# A Helical Minibinder Against a DUF2591 Domain-Containing Protein

A tryptophan, with its broad indole ring, stands in a loop of the target, a DUF2591 domain-containing protein. Glycine, histidine, proline and methionine follow it along the chain. A 66-residue helical minibinder is set against this site and altered in rounds, each starting from the best design so far, called the parent sequence. All structures and changes in binding described here are computed, not measured.

Target sequence: MSTVEMKTADLIGPALDWAVAVIEGYDLMKHPFRRAFIPNFGYCDYSPSTNWNFGGPLIEKYKLDIGAPMENIPGQWNANTEWGHPMGTPGPTALIAACRAIVREWLGEIVSVPAELISMGGTE

Starting binder: SREERDRKKVREELEFAKEVLSDEDFQKFYKQFEELAKKIGNPRVAIRLVFKINYRFVREKYEAKQ

Computed backbone of the complex, before any changes:
Amino acid sequence: MSTVEMKTADLIGPALDWAVAVIEGYDLMKHPFRRAFIPNFGYCDYSPSTNWNFGGPLIEKYKLDIGAPMENIPGQWNANTEWGHPMGTPGPTALIAACRAIVREWLGEIVSVPAELISMGGTE
Amino acid sequence: SREERDRKKVREELEFAKEVLSDEDFQKFYKQFEELAKKIGNPRVAIRLVFKINYRFVREKYEAKQ
């Protein structure tokens, strides 16, 4: 399986969802990928970074401190764990910040992401 | 213990602020921390609040060093 190292701070979309899934114990790389059996939801797409049904429970589970942007400053949602870096983890939405904060805590600042999950143009 | 981990974390976060801020700005930051820690009675909560109050200022200085 080919992988690409990415900064946790840059994770978005399927790559971010996959990283959260690894922490939660779901294998999203099976066919069809991005799907797994999720307790209480059945076999479905797991997208905690965009779907509140999956992301919201993570905020409670990981006891995340969530900060909204002040006065329309773009990309300034912030999430933090109890023991995380004092500046927290930014993201363009509450769920993206939350998921990045979880991934940073459990997998670190750099994550090796399956290349299939990276949204790249057809140049490779 | 939890108390020891809290004290260690507070020390680490203060050291981060000291590394990022000028001596003058750190003294102001530390004064805010002391006042909040006394009022709240919990230095672990106080340090997180001081970082929230000063978030944009500290982030600006932190990013300038990256």

In the starting model, the binder's first helix lies along target residues Trp83 to Met87. Its third helix meets the same loop and also reaches the target's Ile73 and two strand residues, Asp65 and Asn78. Every swap is made in the binder.

## 1. Position 62

The p.Tyr62Met variant is predicted to perform better against the target than the starting design. On the third helix, the binder's tyrosine rests against the target's His85, whereas the methionine meets Met87. A flexible, nonpolar chain plausibly fits beside another methionine more easily than a rigid ring does. The swap enters the parent sequence.

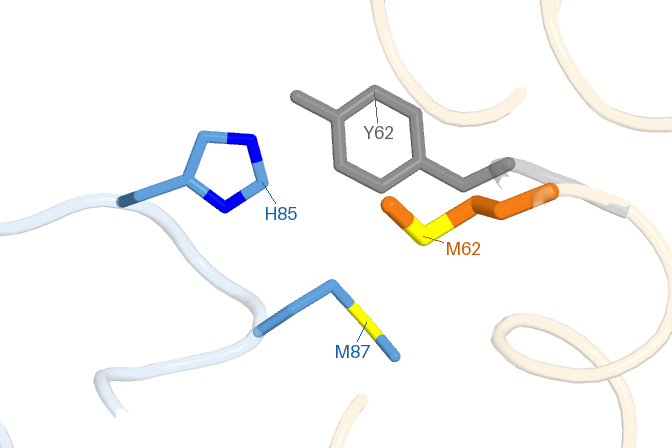
The p.Tyr62Met swap beside target His85 and Met87, with the old side chain gray, the new one orange and target residues blue. Each close-up shows one of several predicted models, with close polar atoms joined by dashes; the discussion ignores those that don't recur across predictions.

## 2. Positions 44, 55 and 56

The p.Arg44Asn/p.Tyr55Lys/p.Arg56Leu variant's predicted grip is far looser than before, and it has no reliable placement on the target. In the parent sequence, Arg44 hydrogen-bonds to the backbone of target Glu82, Tyr55 bonds to target Asn78 while covering Met87, and Arg56 leans on target Ile73. Asparagine has less reach than arginine and lysine lacks tyrosine's ring, but the blame cannot be apportioned. The swaps are dropped.

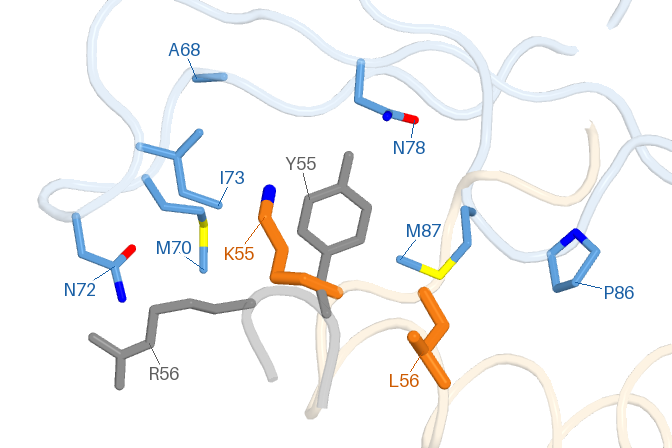
The p.Tyr55Lys and p.Arg56Leu swaps, laid onto the earlier pose near target Ile73, Asn78 and Met87.

## 3. Positions 2, 16 and 59

For p.Arg2Met/p.Phe16Ser/p.Arg59Ser, computed affinity is much lower than that of the parent sequence, which stays in place. The variant's position is uncertain, so only the old contacts offer clues. The binder's Arg2 forms a salt bridge with target Glu82, Phe16 spans the target's His85, Pro86 and Met87, and Arg59 only grazes Met87. Losing the phenyl ring is a likely cost, since a small, polar serine cannot cover that surface.

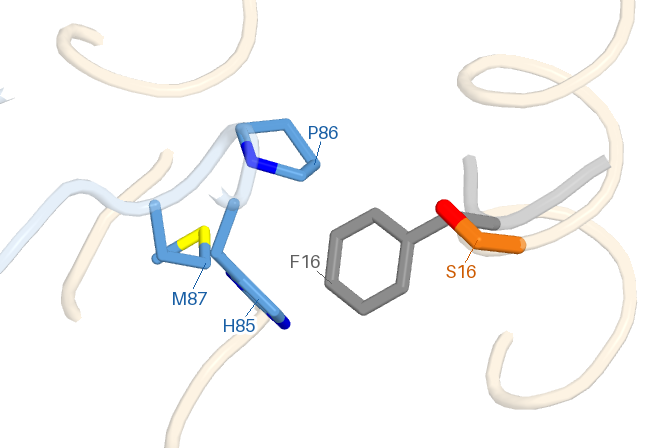
The p.Phe16Ser swap facing target His85, Pro86 and Met87.

## 4. Positions 44, 56 and 62

With p.Arg44Glu/p.Arg56Lys/p.Met62Lys, the modelled complex weakens sharply and has no dependable geometry. Glutamate cannot donate the hydrogen bond that binder Arg44 gives to the backbone of target Glu82, and it may repel that acidic residue. The lysines alter the side chain beside target Ile73 and put a charge where the binder's methionine met Met87. Any of these could contribute, and none is kept.

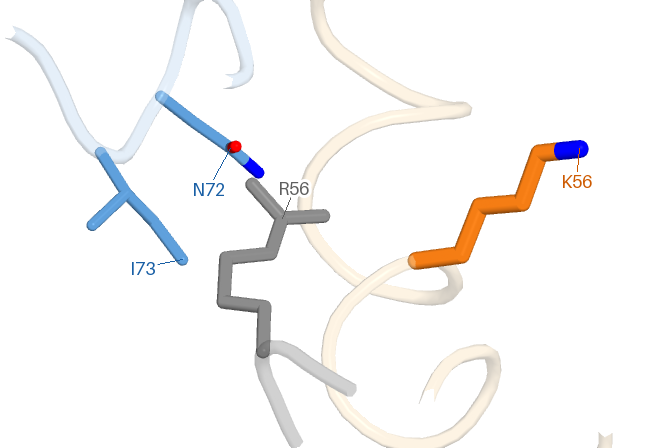
The p.Arg56Lys swap, superimposed on the earlier pose beside target Asn72 and Ile73.

## 5. Positions 9, 56 and 58

The p.Lys9Trp/p.Arg56Gly/p.Val58Tyr variant is predicted to perform far worse than the parent sequence and is discarded. No trustworthy pose emerges. The binder's Lys9 lies along target Trp83 and hydrogen-bonds to the backbone of Trp83 and Gly84, a dual role that tryptophan is unlikely to reproduce. Glycine removes the side chain touching target Ile73, and tyrosine may crowd the space where Val58 meets target Met87.

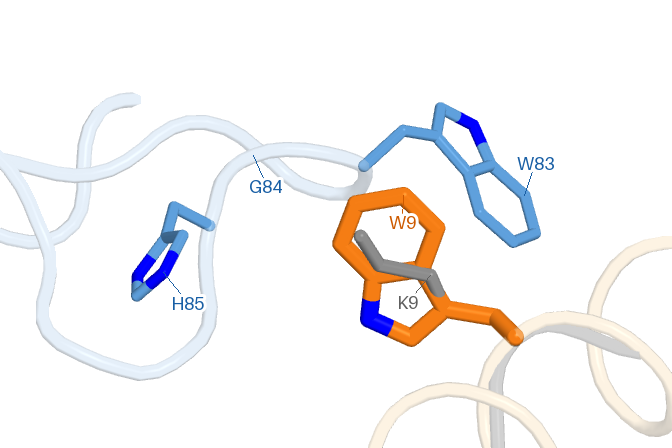
The p.Lys9Trp swap, placed on the earlier pose beside target Trp83, Gly84 and His85.

## 6. Position 63

The p.Glu63Leu variant's predicted grip is about as tight as before. Neither side chain, near the end of the third helix, makes lasting contact with the target, which probably explains why trading a charge for a hydrocarbon matters so little. Elsewhere, binder Arg44 comes to rest against target Trp83, without evident benefit. The parent sequence keeps its glutamate.

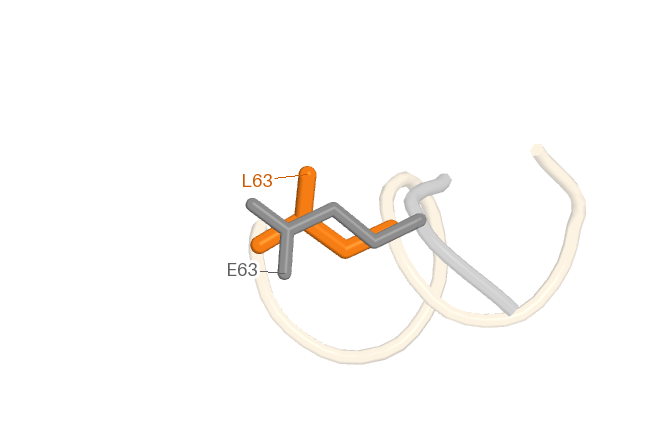
The p.Glu63Leu swap, with no target residue close enough to be drawn.

## 7. Positions 5, 9 and 59

For p.Arg5Leu/p.Lys9Leu/p.Arg59Ile, computed affinity is much lower, and the swaps are set aside. Both leucines still touch target Trp83, and the isoleucine brushes Met87 much as arginine did. Leucine, however, cannot make Lys9's hydrogen bonds to the target backbone at Trp83 and Gly84. The binder's Tyr55 also changes partners, from target Asn78 to Gln76. The inference is that nonpolar contact with the indole does not make up for these polar losses.

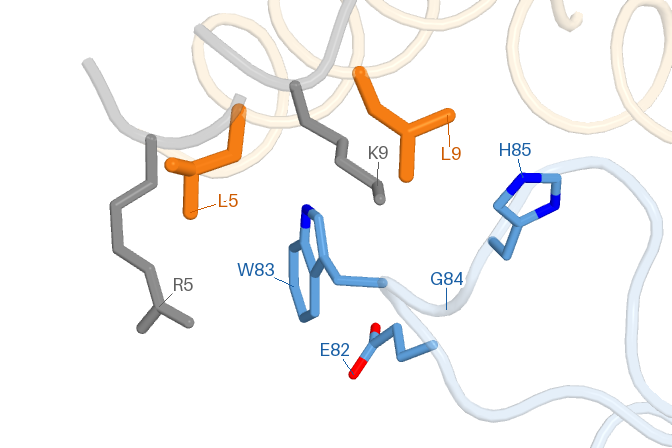
The p.Lys9Leu and p.Arg5Leu swaps around target Trp83 and Gly84.

## 8. Positions 5, 16 and 48

With p.Arg5Met/p.Phe16Met/p.Arg48His, the modelled complex weakens greatly and cannot be placed with confidence. The swaps disturb binder Arg5 against target Trp83, Phe16 across His85 to Met87, and Arg48, which hydrogen-bonds to the target backbone at Thr81, Glu82 and Gly84. Methionine lacks phenylalanine's flat face and histidine lacks arginine's length, though neither effect is isolated. The parent sequence stands.

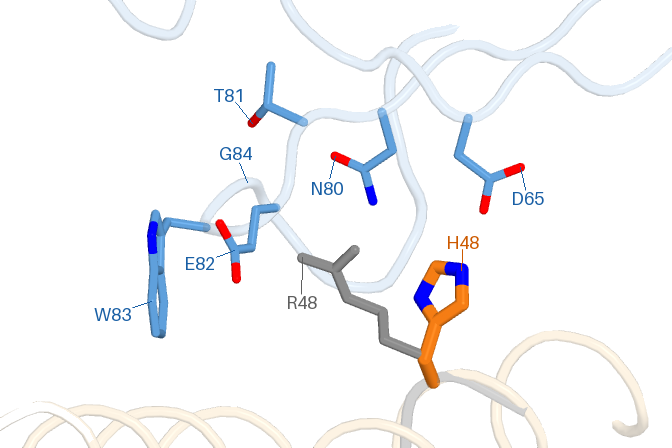
The p.Arg48His swap, laid onto the earlier pose near target Thr81, Glu82 and Gly84.

## 9. Positions 13, 48 and 55

The p.Glu13Ala/p.Arg48Lys/p.Tyr55Phe variant is predicted to perform worse than the parent sequence and is not retained. Alanine keeps the contact with target Pro86, but lysine only skims Glu82 in place of arginine's backbone bonds. Phenylalanine touches the target's Met70 and Met87, yet has no hydroxyl for Asn78. Although binder Asp6 gains contact with Trp83, Lys9 loses its backbone bonds and Phe16 slips off Pro86. The loss may reflect this general loosening along the target's loop.

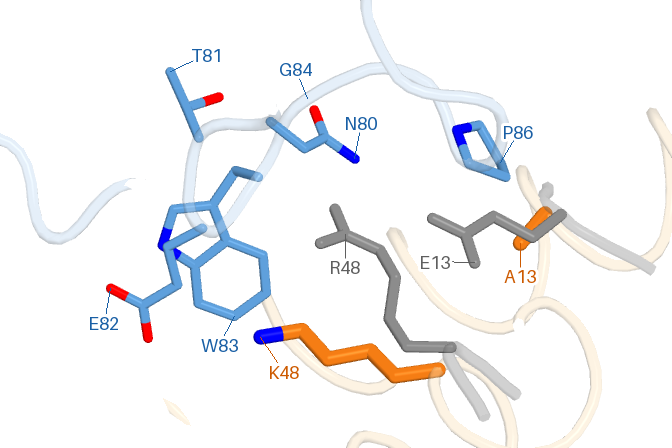
The p.Arg48Lys and p.Glu13Ala swaps along the target loop from Thr81 to Pro86.

## 10. Position 59

The p.Arg59Phe variant's predicted grip is essentially no tighter or looser than before. Arginine scarcely reaches target Met87, while phenylalanine settles against Ile73, and binder Tyr55 gains a hydrogen bond to the Met87 backbone. The contacts do not explain why these additions bring no advantage. Position 59 appears tolerant of an aromatic ring, but Arg59 stays.

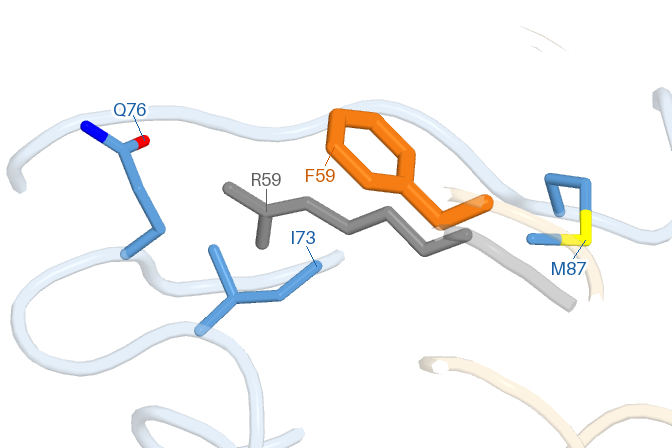
The p.Arg59Phe swap among target Ile73, Gln76 and Met87.

## 11. Positions 5, 16 and 44

For p.Arg5Leu/p.Phe16Arg/p.Arg44Met, computed affinity is far lower, with no credible docking arrangement. Arginine at binder position 16 brings a charge to the largely nonpolar patch around target Pro86 and Met87. Methionine at 44 cannot keep the side-chain bond to the target's Glu82 backbone, and leucine at 5 offers a shorter chain to Trp83. These plausible penalties cannot be separated, and all the swaps are dropped.

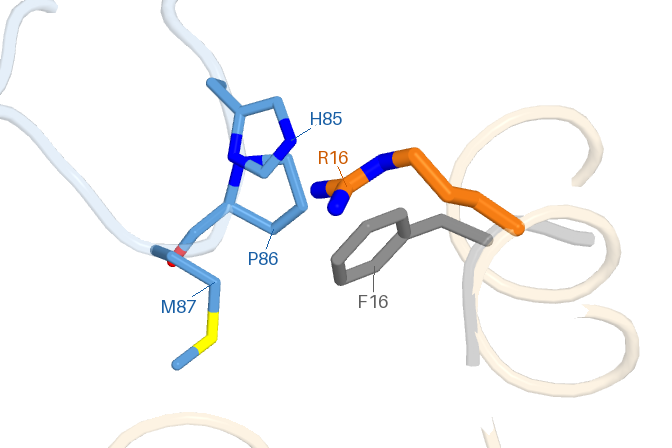
The p.Phe16Arg swap, superimposed on the earlier pose against target His85, Pro86 and Met87.

## 12. Positions 5, 48 and 51

With p.Arg5Gln/p.Arg48Glu/p.Phe51Tyr, the modelled complex weakens severely and its arrangement is unresolved. Glutamate at binder position 48 would face the target's backbone carbonyls and acidic Glu82, a poor setting for negative charge. Tyrosine adds a hydroxyl where Phe51 lies against target Pro86 and Met87, and glutamine shortens the side chain beside Trp83. The parent sequence is unchanged.

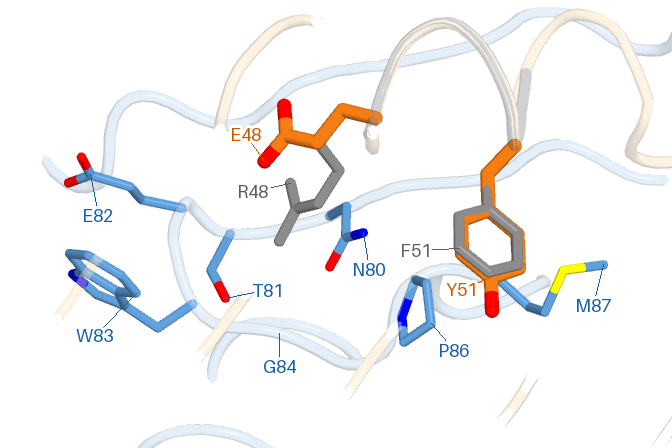
The p.Arg48Glu and p.Phe51Tyr swaps, placed on the earlier pose near target Glu82, Pro86 and Met87.

## 13. Positions 6, 9 and 16

The p.Asp6Leu/p.Lys9Gln/p.Phe16Tyr variant is predicted to perform worse than the parent sequence and is passed over. Leucine makes fuller contact with target Trp83 than aspartate does. Glutamine stays on that ring but bonds to the backbone of Glu82 instead of Trp83 and Gly84. Tyrosine keeps the target's His85 and Pro86 but misses Met87, as does binder Met62, and Tyr55 loses its bond to target Asn78. Poorer coverage of Met87 may help outweigh the added contact at the indole.

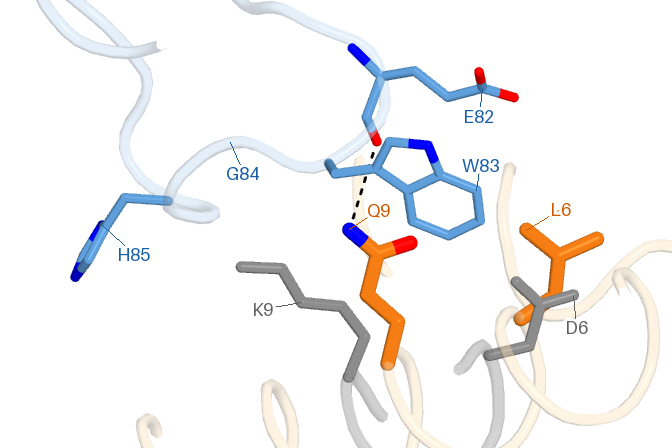
The p.Lys9Gln and p.Asp6Leu swaps beside target Glu82, Trp83 and Gly84.

## 14. Positions 2, 16 and 48

The p.Arg2Trp/p.Phe16Pro/p.Arg48Trp variant's predicted grip is much looser than before, and no convincing pose is found. Proline removes the binder's ring from the target's His85 to Met87 stretch and probably distorts the first helix. The tryptophans forgo the salt bridge to target Glu82 and the backbone bonds nearby, while adding considerable bulk. None of the swaps goes forward.

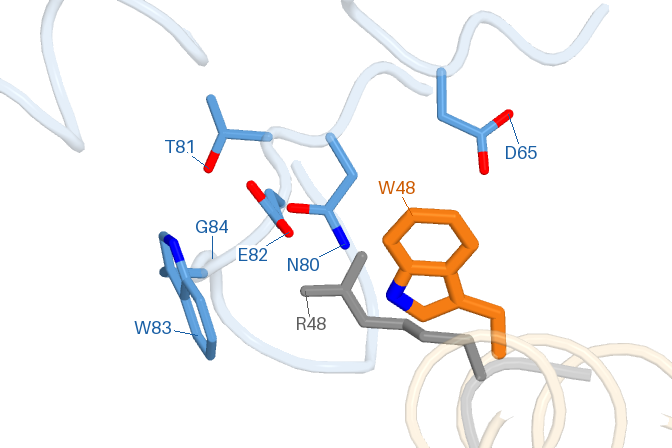
The p.Arg48Trp swap, laid onto the earlier pose near target Thr81, Glu82 and Gly84.

## 15. Positions 13, 32 and 48

For p.Glu13Asp/p.Gln32Leu/p.Arg48Ile, computed affinity is higher, and the variant becomes the parent sequence. Aspartate preserves the contact with target Pro86, while position 32, on the second helix, has no steady target contact before or after. Isoleucine gives up Arg48's backbone bonds without finding a new partner, and binder Lys9 loses its bond to the Trp83 backbone.

The contacts do not account for this gain. The new hydrocarbon side chains might steady the binder's own fold, but no single swap can be credited. Arg48 is evidently dispensable in this setting, so its loss alone need not explain the earlier setbacks.

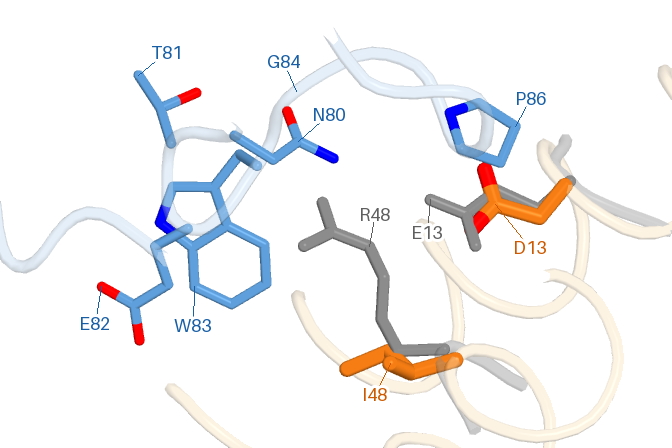
The p.Arg48Ile and p.Glu13Asp swaps along target residues Thr81 to Pro86.

## 16. Position 55

Owing to p.Tyr55Gly, the modelled complex weakens drastically. The binder's tyrosine lies against the target's Ile73 and Met87 and hydrogen-bonds to Asn78, whereas glycine hardly reaches Met87. Binder Arg59 gains contact with Met87 and a bond to its backbone, but this does not compensate. As a lone swap, it shows that position 55 matters, probably through both ring and hydroxyl, although glycine may also loosen the helix. Tyr55 is kept.

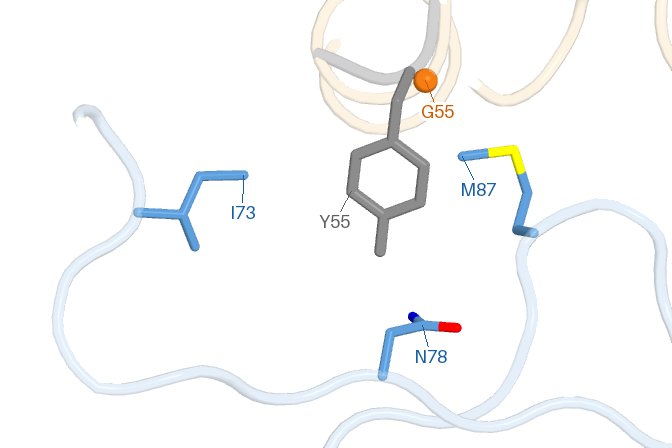
The p.Tyr55Gly swap beside target Ile73, Asn78 and Met87.

## 17. Positions 2, 6 and 63

The p.Arg2Tyr/p.Asp6Ala/p.Glu63Leu variant is predicted to perform better than the parent sequence and replaces it. Tyrosine trades the salt bridge with target Glu82 for contact with Trp83. Alanine keeps aspartate's contact with that ring without the charge, and binder Arg44 now touches it too. Leu63 remains clear of the target and made little difference alone in round 6. The gain therefore probably comes from a less polar enclosure of the indole by positions 2 and 6, whose shares are unknown.

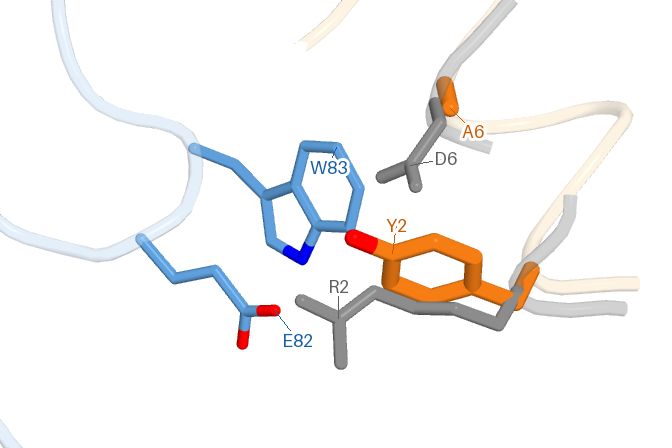
The p.Arg2Tyr and p.Asp6Ala swaps near target Glu82 and Trp83.

## The resulting design

The best design carries the swaps of rounds 1, 15 and 17. It is predicted to bind far better than the starting design, with a confidently modelled interface.

Final binder: SYEERARKKVREDLEFAKEVLSDEDFQKFYKLFEELAKKIGNPRVAIILVFKINYRFVREKMLAKQ

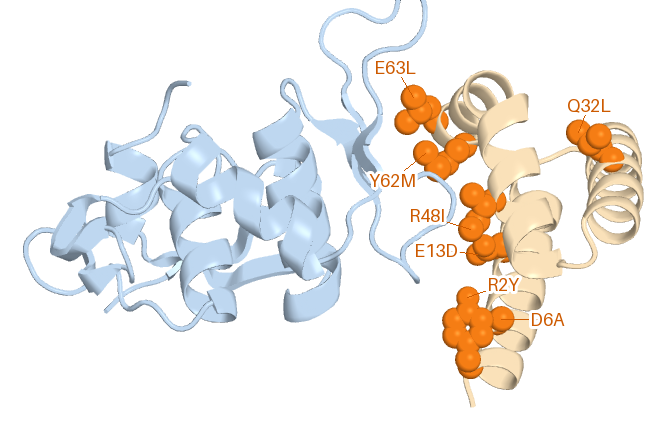
The whole final complex, with the target pale blue, the binder pale orange and side chains that differ from the start shown as orange spheres.

## What the target asks of a binder

The predictions favor a binder that surrounds the target's Trp83 while keeping hydrogen bonds to its loop. An aromatic ring at binder position 2 and a small nonpolar residue at 6 suit the indole, alongside the long chains of Arg5, Lys9 and Arg44. Lys9 and Arg44 also bond to the target backbone, at Gly84 and Glu82 respectively.

Around target Pro86 and Met87, the models favor nonpolar cover from Phe16, Phe51 and Val58, with Asp13 beside the proline. The best-supported requirement is binder Tyr55, whose ring covers Met87 and whose hydroxyl can reach Asn78. Methionine is preferred to tyrosine at 62, although its contact with Met87 is not evident in the final model. Binder Lys52 pairs with target Asp65, a bridge never tested by a swap, and Arg56 rests on target Ile73.

Positions 59 and 63 allow some freedom, and 48 can do without its arginine. The predictions argue against stripping the side chain from 55, and against introducing acids near the target's Glu82 or replacing binder residues 5, 9, 16, 44 or 56. Apart from position 55, these warnings rest on combined swaps and are less certain for any single residue.